Biochemist: The target is an antibiotic biosynthesis monooxygenase from Pseudonocardiaceae, and the sequence shown may be one domain of it.
Target: MAVRMTLTMQVGTTDADEFITRCRPAADYAATVEGCLGQAITARDLADGVTEFVITSDWTDRESFHRFETSEEQDRVTAPLAALRRSARMELAEIGAQQ
Starting binder: MRFPIIIQFRVKEPVSEEVIEELRRIAEEAERKYPDLVKVVVIGSFENGSYTLKVIIEGEGALTEEEVEDLEEIAARMYKLVLDEILS

Predicted structure:
């Protein structure tokens, strides 16, 4: 069953350009991982100088996503994001037809 | 809204020309709907044994909240079009 990860993060708007730059290596790594089907990145300026980034990625199954999420490389490429983000929440949902 | 909106896929087999043509039609429609305010780029490439398909939506800060929501819906439609092909 295919799964969709939705990762919502908030950063200060003055950090938003740098944040998207730091997202690129993480997105590049995810694209190389077996089971990654596709990714989308959107961002929206909110009130109070906050910018909200939403990253969506789709995976062949939960197991492939879990291997990606727990990999050392994922930890390494995402570490620079932590310095800028003020919050993060992740959701995982099934998105495949059962046949 | 902060641009760009970025969609990308990396696949072992190229996405069909029908899907690529539909993506380009959607991109052209978006650019006509928001002339001089929106650019939509559809890029396909082949490297290291894989095909990469990118869709990048760039826009100006003059767009209203409703127009930005419309572009997000357009992006979601483009993403689903490719994903459905990949999963079929």
């Amino acid at each position: 069953m295919a799964v969709r990860m939705t990762l919502t993060m908030q950063v200060g708007t003055t950090d938003a350009d740098e944040f998207i730059t730091r997202c690129r290596p993480a997105a590049d790594y995810a694209a190389t991982v077996e089971g990654c089907l596709g990714q989308a990145i959107t961002a929206r300026d909110l009130a109070d100088g906050v910018t909200e980034f939403v990253i969506t990625s789709d995976w062949t199954d939960r197991e492939s996503f879990h291997r990606f999420e727990t990999s050392e490389e994922q930890d390494r490429v995402t570490a620079p994001l932590a310095a800028l983000r003020r919050s993060a929440r992740m959701e995982l949902a099934e998105i495949g037809a059962q046949q | 809204m902060r641009f760009p909106i970025i969609i990308q896929f990396r696949v072992k087999e190229p996405v069909s020309e029908e899907v690529i043509e539909e993506l380009r039609r959607i991109a052209e429609e978006a650019e006509r709907k928001y002339p001089d305010l929106v650019k939509v780029v559809v890029i396909g490439s082949f490297e290291n044994g894989s095909y990469t398909l990118k869709v990048i939506i760039e826009g100006e800060g003059a767009l209203t909240e409703e127009e930005v929501e419309d572009l997000e819906e357009i992006a979601a439609r483009m993403y689903k079009l490719v994903l459905d092909e990949i999963l079929s």
The structures and the changes in binding we discuss are all computed; nobody has measured them. The first candidate has one substitution, Glu69→Asp, in the binder's helix 2. Does it leave predicted binding unchanged?

Structural biologist: No, binding is predicted to go up, so Asp69 is carried forward. Glu69 has no steady contact with the target, whereas Asp69 forms a salt bridge with the target's Arg44. Both side chains are acidic, so charge alone can't be the difference; the shorter one probably suits the spacing better. The binder's Phe3 also picks up packing on the target's Ile20 and Phe53.

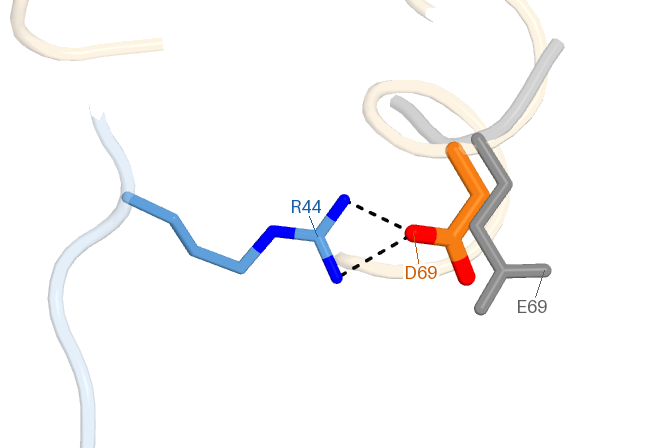
Glu69→Asp in the binder, with the old side chain in gray, the new one in orange and the target's Arg44 in blue. Here and below, any dashes link polar atoms that lie close in one sampled model; only those that persist from model to model count as bonds in the text.

Biochemist: The next candidate carries Arg10→Ser in strand 1 and Asp69→Ser in helix 2. What is the predicted effect on the binder's affinity for the target?

Structural biologist: Affinity is predicted to fall sharply, and the best design so far stays as it is. Arg10 only grazes the target around Ala31 and Leu37. Ser10 actually sits closer, packing on Ala31 and hydrogen-bonding to its backbone. Ser69, though, has no steady contact where Asp69 had its salt bridge with the target's Arg44. Serine carries no charge to offer that arginine, which is a likely part of the loss, but the two substitutions aren't separated. Phe3 also loses its packing on Ala16, Asp17 and Ile20.

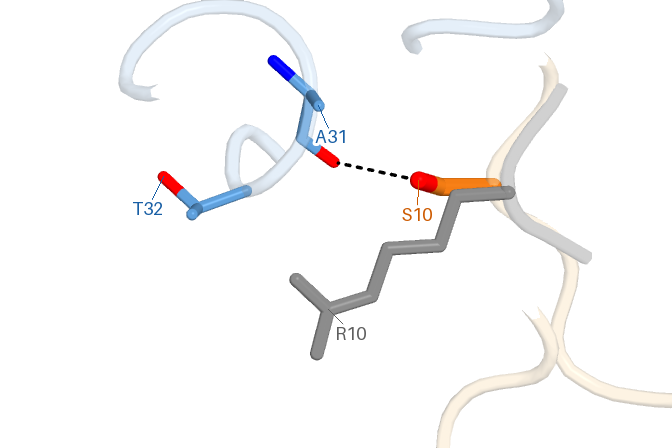
Arg10→Ser in the binder, near the target's Ala31 and Thr32.

Biochemist: Take Ile5→Leu in strand 1 together with Asp69→Leu in helix 2. Is this pair predicted to raise binding?

Structural biologist: It isn't; it lowers predicted binding by a large margin, and neither substitution is kept. Leu5 packs on the target's Thr42 just as Ile5 does, so that contact explains nothing. Leu69 merely brushes Arg44, where Asp69 makes a salt bridge. A greasy side chain can't answer a positive charge, so position 69 is the more plausible source of the trouble, though the pair doesn't prove it.

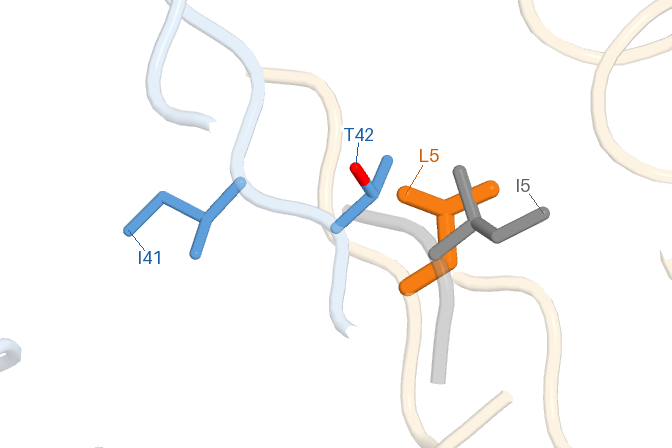
Ile5→Leu in the binder, near the target's Ile41 and Thr42.

Biochemist: Now Gln8→Leu in strand 1 and Ser50→Thr in strand 3. Do they leave predicted binding unchanged?

Structural biologist: No, binding is predicted to go up, and both substitutions join the best design so far. The listed contacts don't say why. Residue 8 keeps its backbone-to-backbone hydrogen bond with the target's Gln39, which doesn't depend on the side chain, and residue 50 has no steady contact with the target before or after. The gain belongs to the pair, not to either one.

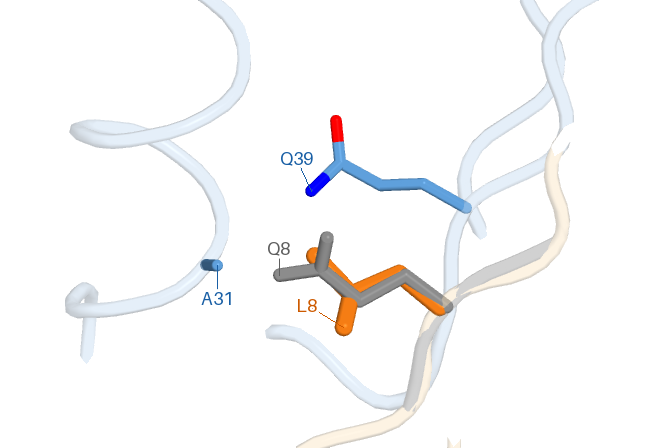
Gln8→Leu in the binder, near the target's Ala31 and Gln39.

Biochemist: The next candidate has three substitutions: Met1→Pro in the leading loop, Phe3→Ile in strand 1 and Lys80→Glu in helix 2. What happens to the predicted affinity?

Structural biologist: It is predicted to decrease, so all three are dropped. Phe3 packs on five target residues: Ala16, Asp17, Ile20, Ala43 and Phe53. Ile3 only skims Ala43. Pro1 lightly touches Asp45, and the neighboring Arg2 loses its salt bridge with that same aspartate. Glu80 does gain a salt bridge with the target's Arg4, as opposite charges allow. My inference is that one new charge pair doesn't repay the contacts lost, but blame can't be divided among the three.

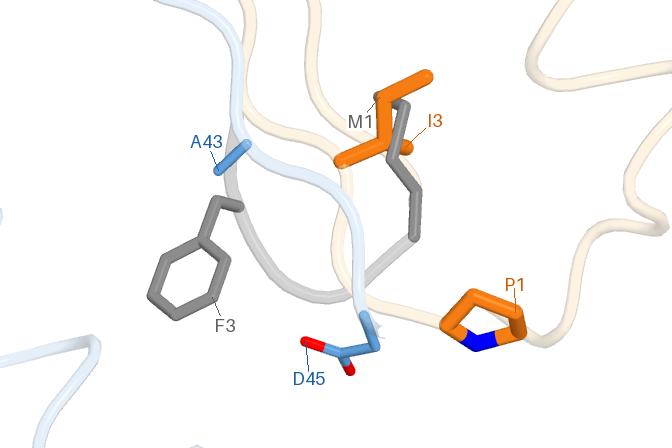
Phe3→Ile and Met1→Pro, with the old binder laid onto the new pose, near the target's Ala43 and Asp45.

Biochemist: Consider Phe9→Val in strand 1 with Leu87→Phe in helix 2. Is binding predicted to rise?

Structural biologist: No, it is predicted to drop a long way, and the best design so far is unchanged. Before the change, Phe9 packs on the target's Leu37 and Gly38, while Leu87 lightly touches Ala2 and Leu37. Afterward the model can't place the binder dependably, so there are no new contacts to compare. Valine is smaller than phenylalanine and has no ring, so lost cover over Leu37 is a reasonable suspicion, but the pair leaves it open.

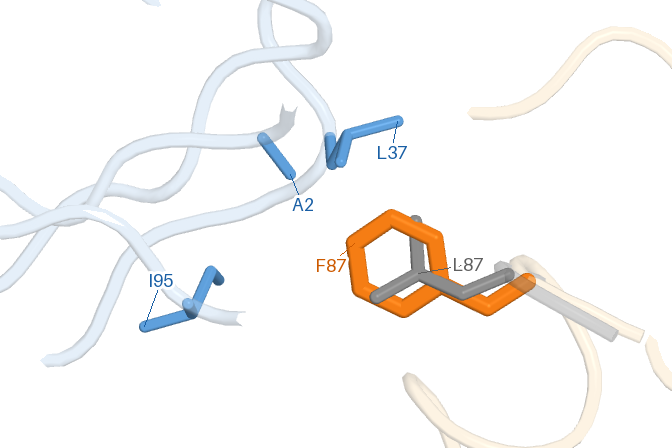
Leu87→Phe in the binder, near the target's Ala2, Leu37 and Ile95.

Biochemist: Next come Leu8→Val in strand 1 and Tyr79→Leu and Ile86→Ala in helix 2. Do these leave predicted binding unchanged?

Structural biologist: No, binding is predicted to go down, and by a lot; none of the three is kept. Tyr79 is a busy residue: it hydrogen-bonds to the backbone of the target's Gly38 and to Asp58, and packs on Gly38, Gln39, Ala40 and Asp58. Leucine has no hydroxyl, so it can't make those hydrogen bonds, which probably matters. Leu8 contributes a backbone hydrogen bond to Gln39, and Ile86 just grazes Leu37. The new binding pose is too uncertain to read, and the substitutions came together.

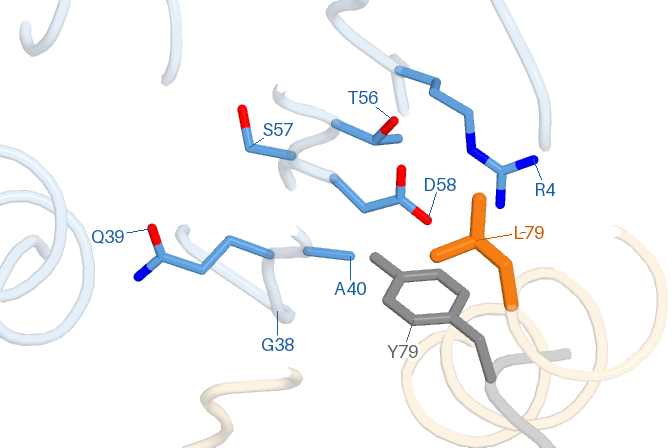
Tyr79→Leu in the binder, near the target's Gly38, Gln39, Ala40 and Asp58.

Biochemist: Here is Tyr79→Leu again, this time with Pro4→Leu in strand 1. What is the predicted effect on affinity?

Structural biologist: Affinity is predicted to decrease, again by a wide margin, and the best design so far stands. Pro4 scarcely meets the target, touching only Ile41, whereas Tyr79 has the hydrogen bonds to Gly38 and Asp58 that leucine can't replace. The new pose is again unreliable. Two different combinations containing Tyr79→Leu now fare very poorly, which adds to the suspicion about that substitution without isolating it.

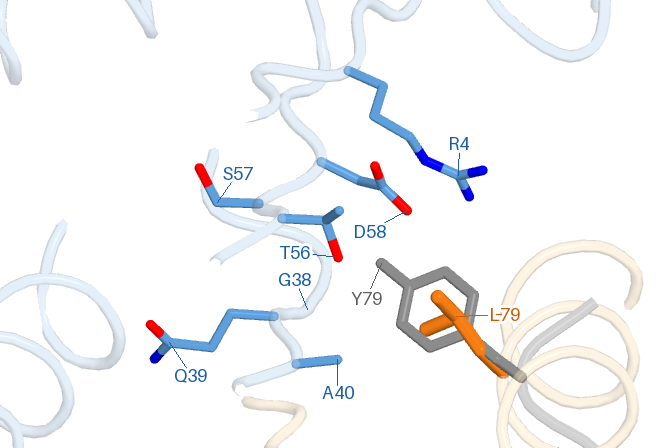
Tyr79→Leu in the binder, tried here with Pro4→Leu, near the target's Gly38, Gln39, Ala40 and Asp58.

Biochemist: The next candidate combines Phe3→Ile and Phe9→Ile in strand 1 with Glu65→Ala in helix 2. Is it predicted to bind better?

Structural biologist: It isn't; predicted binding falls heavily, and nothing is carried forward. Two aromatic rings go at once: Phe3, with its packing around Ile20 and Phe53, and Phe9, with its packing on Leu37 and Gly38. Glu65 makes only a light contact with the target's Arg44, and alanine removes its charge. Less bulk against the target is the likely theme, but no dependable pose emerges to confirm it, and the three can't be told apart.

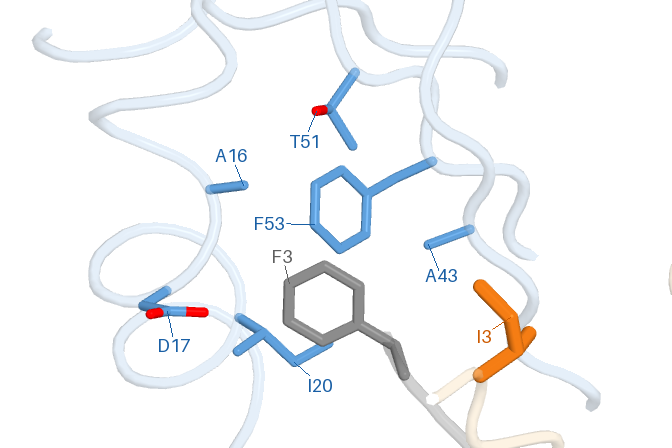
Phe3→Ile, with the variant laid onto the earlier design's pose, near the target's Ala16, Ile20, Ala43 and Phe53.

Biochemist: Now Phe3→Ile is paired with Pro4→Glu, both in strand 1. Does predicted binding stay the same?

Structural biologist: No, it is predicted to go up, and Ile3 and Glu4 both enter the best design so far. Ile3 gives up Phe3's contacts and packs on the target's Thr42 and Arg44 instead. Pro4 barely reaches Ile41, while Glu4 packs on Ile20 and its backbone hydrogen-bonds with the backbone of Ala43. Elsewhere, Arg2 gains a backbone hydrogen bond with Asp45, Glu72 packs on Arg44 and Leu87 packs on Leu37, while Leu83 loses Asp58. The added contacts plausibly outweigh the lost ones. Phe3→Ile was in two losing combinations, so its value seems to depend on its company.

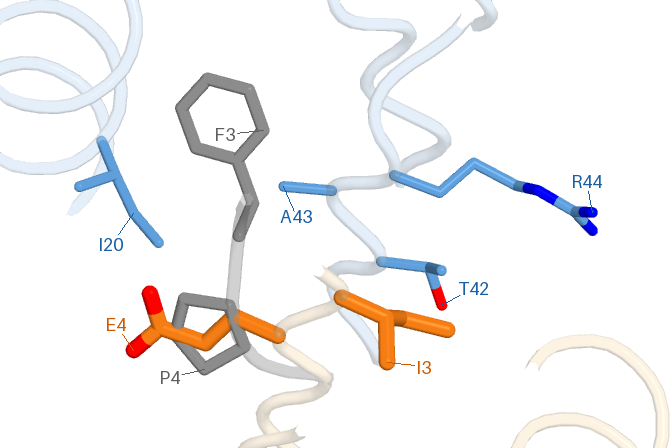
Phe3→Ile and Pro4→Glu, with the old binder laid onto the new pose, near the target's Ile20, Thr42, Ala43 and Arg44.

Biochemist: A single substitution follows: Ser45→Glu in strand 2. How does it affect predicted affinity?

Structural biologist: No discernible effect is predicted, so Ser45 stays. Neither serine nor glutamate has a steady contact with the target here. A new charge with no partner within reach would be expected to matter little.

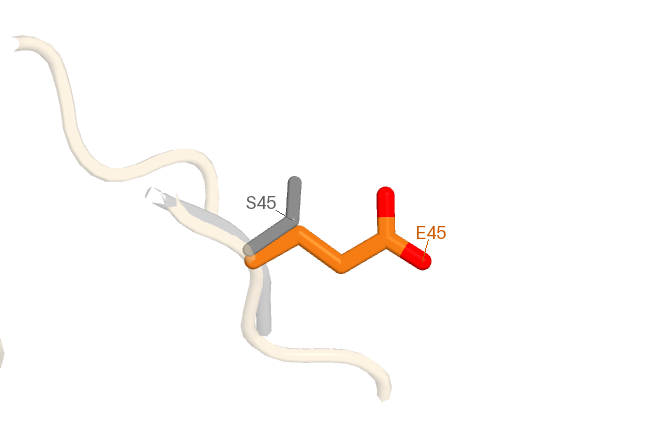
Ser45→Glu in the binder, with no target residue close enough to be drawn.

Biochemist: Three substitutions next: Met1→Pro in the leading loop, Glu13→Lys in another loop and Val41→Thr in strand 2. Do they raise predicted binding?

Structural biologist: They do, and all three are carried forward. The contacts offer little explanation. Pro1 lightly touches the target's Asp45, where Met1 grazed both Arg44 and Asp45, and residues 13 and 41 have no steady contact before or after. Elsewhere, the binder's Glu65 gains a salt bridge with Arg44, while Glu72 loses its packing on Thr42. That extra charge pair may help, but I can't trace it to any one substitution.

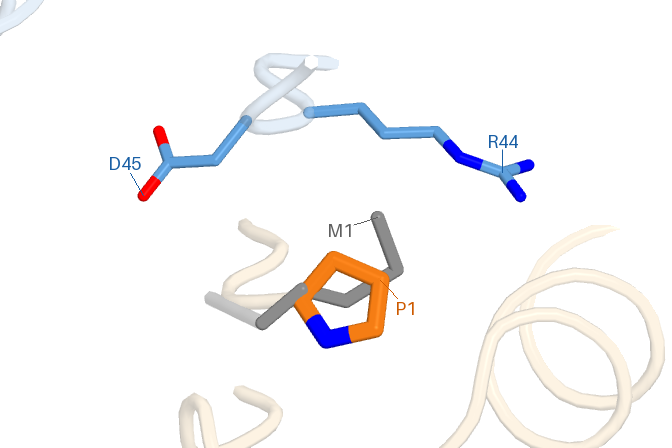
Met1→Pro in the binder, near the target's Arg44 and Asp45.

Biochemist: What about Ile6→Leu with Leu8→Arg, both in strand 1? Is predicted binding unchanged?

Structural biologist: No, it is predicted to go down, and the best design so far keeps Ile6 and Leu8. Both positions hold their backbone hydrogen bonds, to the target's Ile41 and Gln39. What changes is the side chains: Leu6 loses Ile6's packing on Ile20, and Arg8 trades Leu8's packing on Ala27 and Ala31 for a salt bridge with Asp28. The likely lesson is that the new charge pair doesn't make up for the lost nonpolar contact, though the two changes are combined.

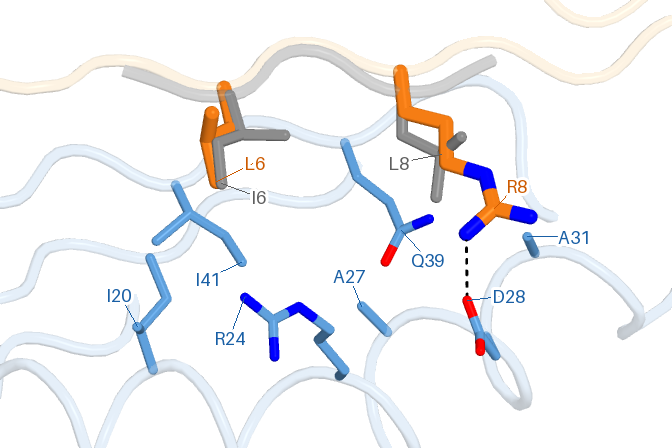
Leu8→Arg and Ile6→Leu in the binder, near the target's Ile20, Ala27, Asp28 and Ala31.

Biochemist: The next candidate has Ile5→Phe and Phe9→Met in strand 1, plus Leu87→Val in helix 2. What is the predicted effect on affinity?

Structural biologist: A large decrease is predicted, and all three are rejected. Phe5 still packs on the target's Thr42 and adds Ala40, and Val87 still packs on Leu37. The visible loss is at position 9, where methionine keeps Gly38 but not Leu37. Methionine has no aromatic ring, so it may cover that leucine less well. That makes Phe9→Met a suspect, not a proven cause.

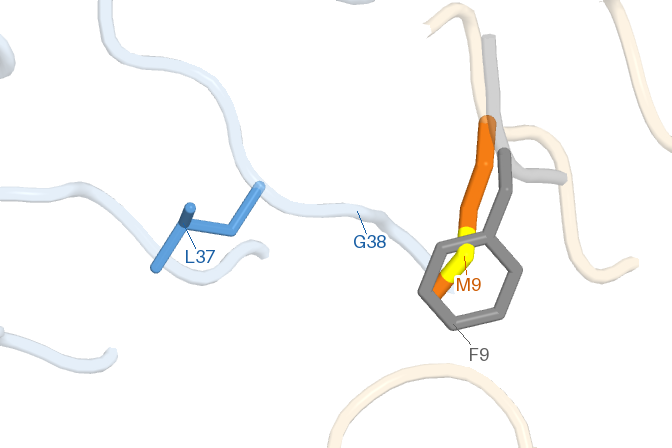
Phe9→Met in the binder, near the target's Leu37 and Gly38.

Biochemist: Now Glu4→Thr and Arg10→Asn in strand 1, with Tyr79→Gln in helix 2. Is this predicted to strengthen binding?

Structural biologist: It isn't; binding is predicted to weaken greatly, so the best design so far is kept. Thr4 retains the backbone hydrogen bond with the target's Ala43 but loses Glu4's packing on Ile20, which Ile6 loses too. Asn10 still packs on Ala31. Gln79 makes only glancing contacts, with none of Tyr79's hydrogen bonds to Gly38 and Asp58. Glutamine is polar but not aromatic, so polarity alone doesn't seem to replace tyrosine, as far as a triple change can show.

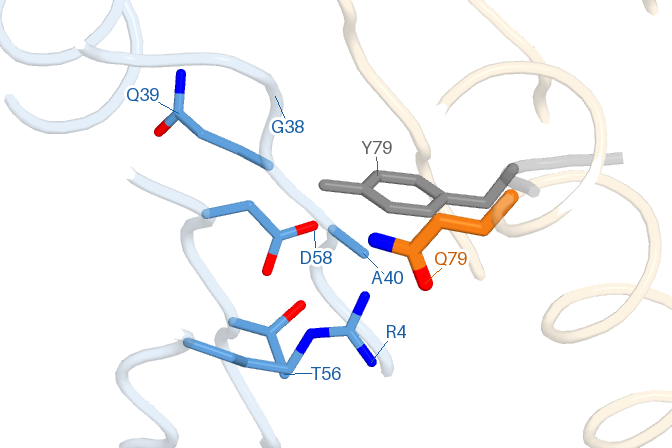
Tyr79→Gln in the binder, near the target's Gly38, Gln39, Ala40 and Asp58.

Biochemist: Take Ile5→Met in strand 1 with Asp69→Glu and Ile86→Val in helix 2. Do they leave predicted binding as it was?

Structural biologist: No, it is predicted to go down, and none is adopted. Met5 packs on the target's Thr42 as Ile5 does, and Val86 grazes Leu37 as Ile86 does. Glu69, however, only lightly touches Arg44, and Asp69's salt bridge is gone. This reverses the very first substitution, so the longer acid again looks the poorer fit, although two other changes accompany it.

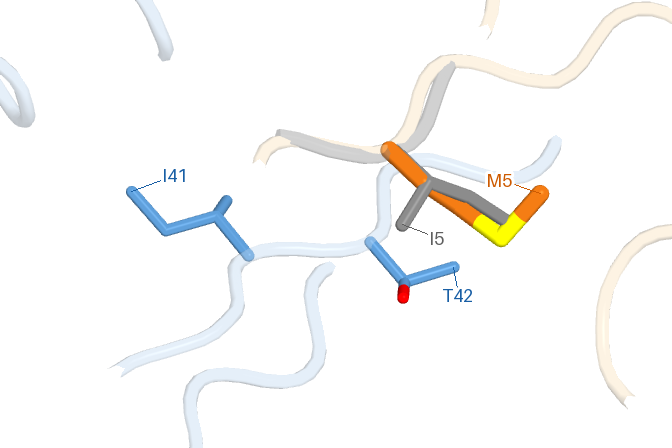
Ile5→Met in the binder, near the target's Ile41 and Thr42.

Biochemist: Phe9→Leu in strand 1, on its own. What does it do to predicted affinity?

Structural biologist: It lowers it by a large margin, and Phe9 stays. Leu9 still packs on the target's Gly38 but loses Leu37. With nothing else altered, the predicted loss belongs to this substitution. Leucine is nonpolar too, so what seems to be missing is the size and flat ring of phenylalanine.

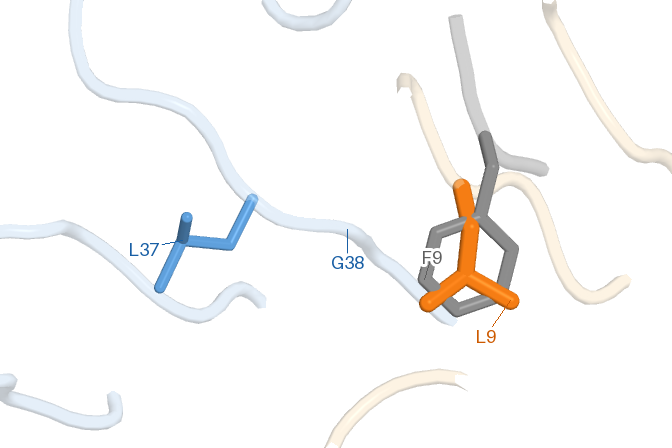
Phe9→Leu in the binder, near the target's Leu37 and Gly38.

Biochemist: And Arg10→Leu in strand 1 with Glu72→Gly in helix 2: is binding predicted to rise?

Structural biologist: No, it is predicted to fall heavily, and neither change is kept. Leu10 packs on the target's Ala31, as Arg10 does. Gly72 has no side chain, so Glu72's salt bridge with Arg44 disappears. That lost charge pair is the clearer explanation, but the effect of Arg10→Leu isn't isolated.

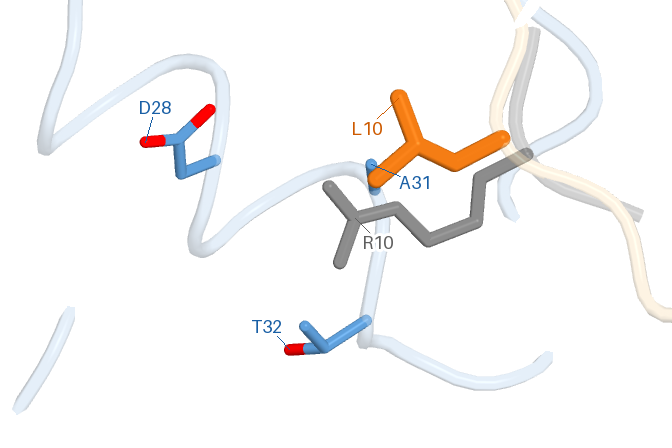
Arg10→Leu in the binder, near the target's Asp28, Ala31 and Thr32.

Biochemist: Which design comes out on top, and what does it contain?

Structural biologist: The best is the one with Pro1, Ile3, Glu4, Leu8, Lys13, Thr41, Thr50 and Asp69, predicted to bind far better than the starting design.
Final binder: PRIEIIILFRVKKPVSEEVIEELRRIAEEAERKYPDLVKVTVIGSFENGTYTLKVIIEGEGALTEEEVDDLEEIAARMYKLVLDEILS

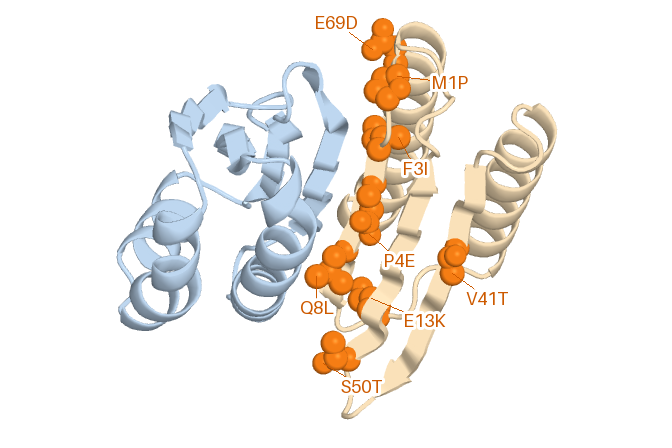
The whole final complex, with the target in pale blue, the binder in pale orange and the side chains that differ from the start as orange spheres.

Biochemist: So what does this target want from a binder?

Structural biologist: The predictions favor three things. First, a strand that pairs with the target's stretch from Gln39 to Asp45: binder residues 2, 4, 6 and 8 make backbone hydrogen bonds there. Nonpolar side chains suit positions 6 and 8, against Ile20 and the alanines at 27 and 31; putting arginine at 8, alongside a change at 6, is predicted to cost binding. Ile3 with Glu4 works as a pair, but Ile3 without Glu4 appears only in losing combinations.

Second, an aromatic anchor at each of two positions. Phe9 covers Leu37 and Gly38, and the lone change to leucine is enough for a large predicted loss; valine, isoleucine and methionine also fail, in combinations. Tyr79 offers both a ring and a hydroxyl to Gly38 and Asp58, and every candidate that replaces it fares far worse, always with other changes present.

Third, acids on helix 2 facing Arg44: Glu65, Asp69 and Glu72. At 69, aspartate beats glutamate in a clean comparison, and serine and leucine appear only in losing combinations. Avoid removing these charges, shrinking Phe9 or stripping Tyr79 of its hydroxyl. Be wary of altering Ile5 or Arg10 too: every candidate that does so is predicted to lose, though their contacts don't show why, and other changes are always involved. Away from the interface, as at Ser45, a substitution may simply do nothing.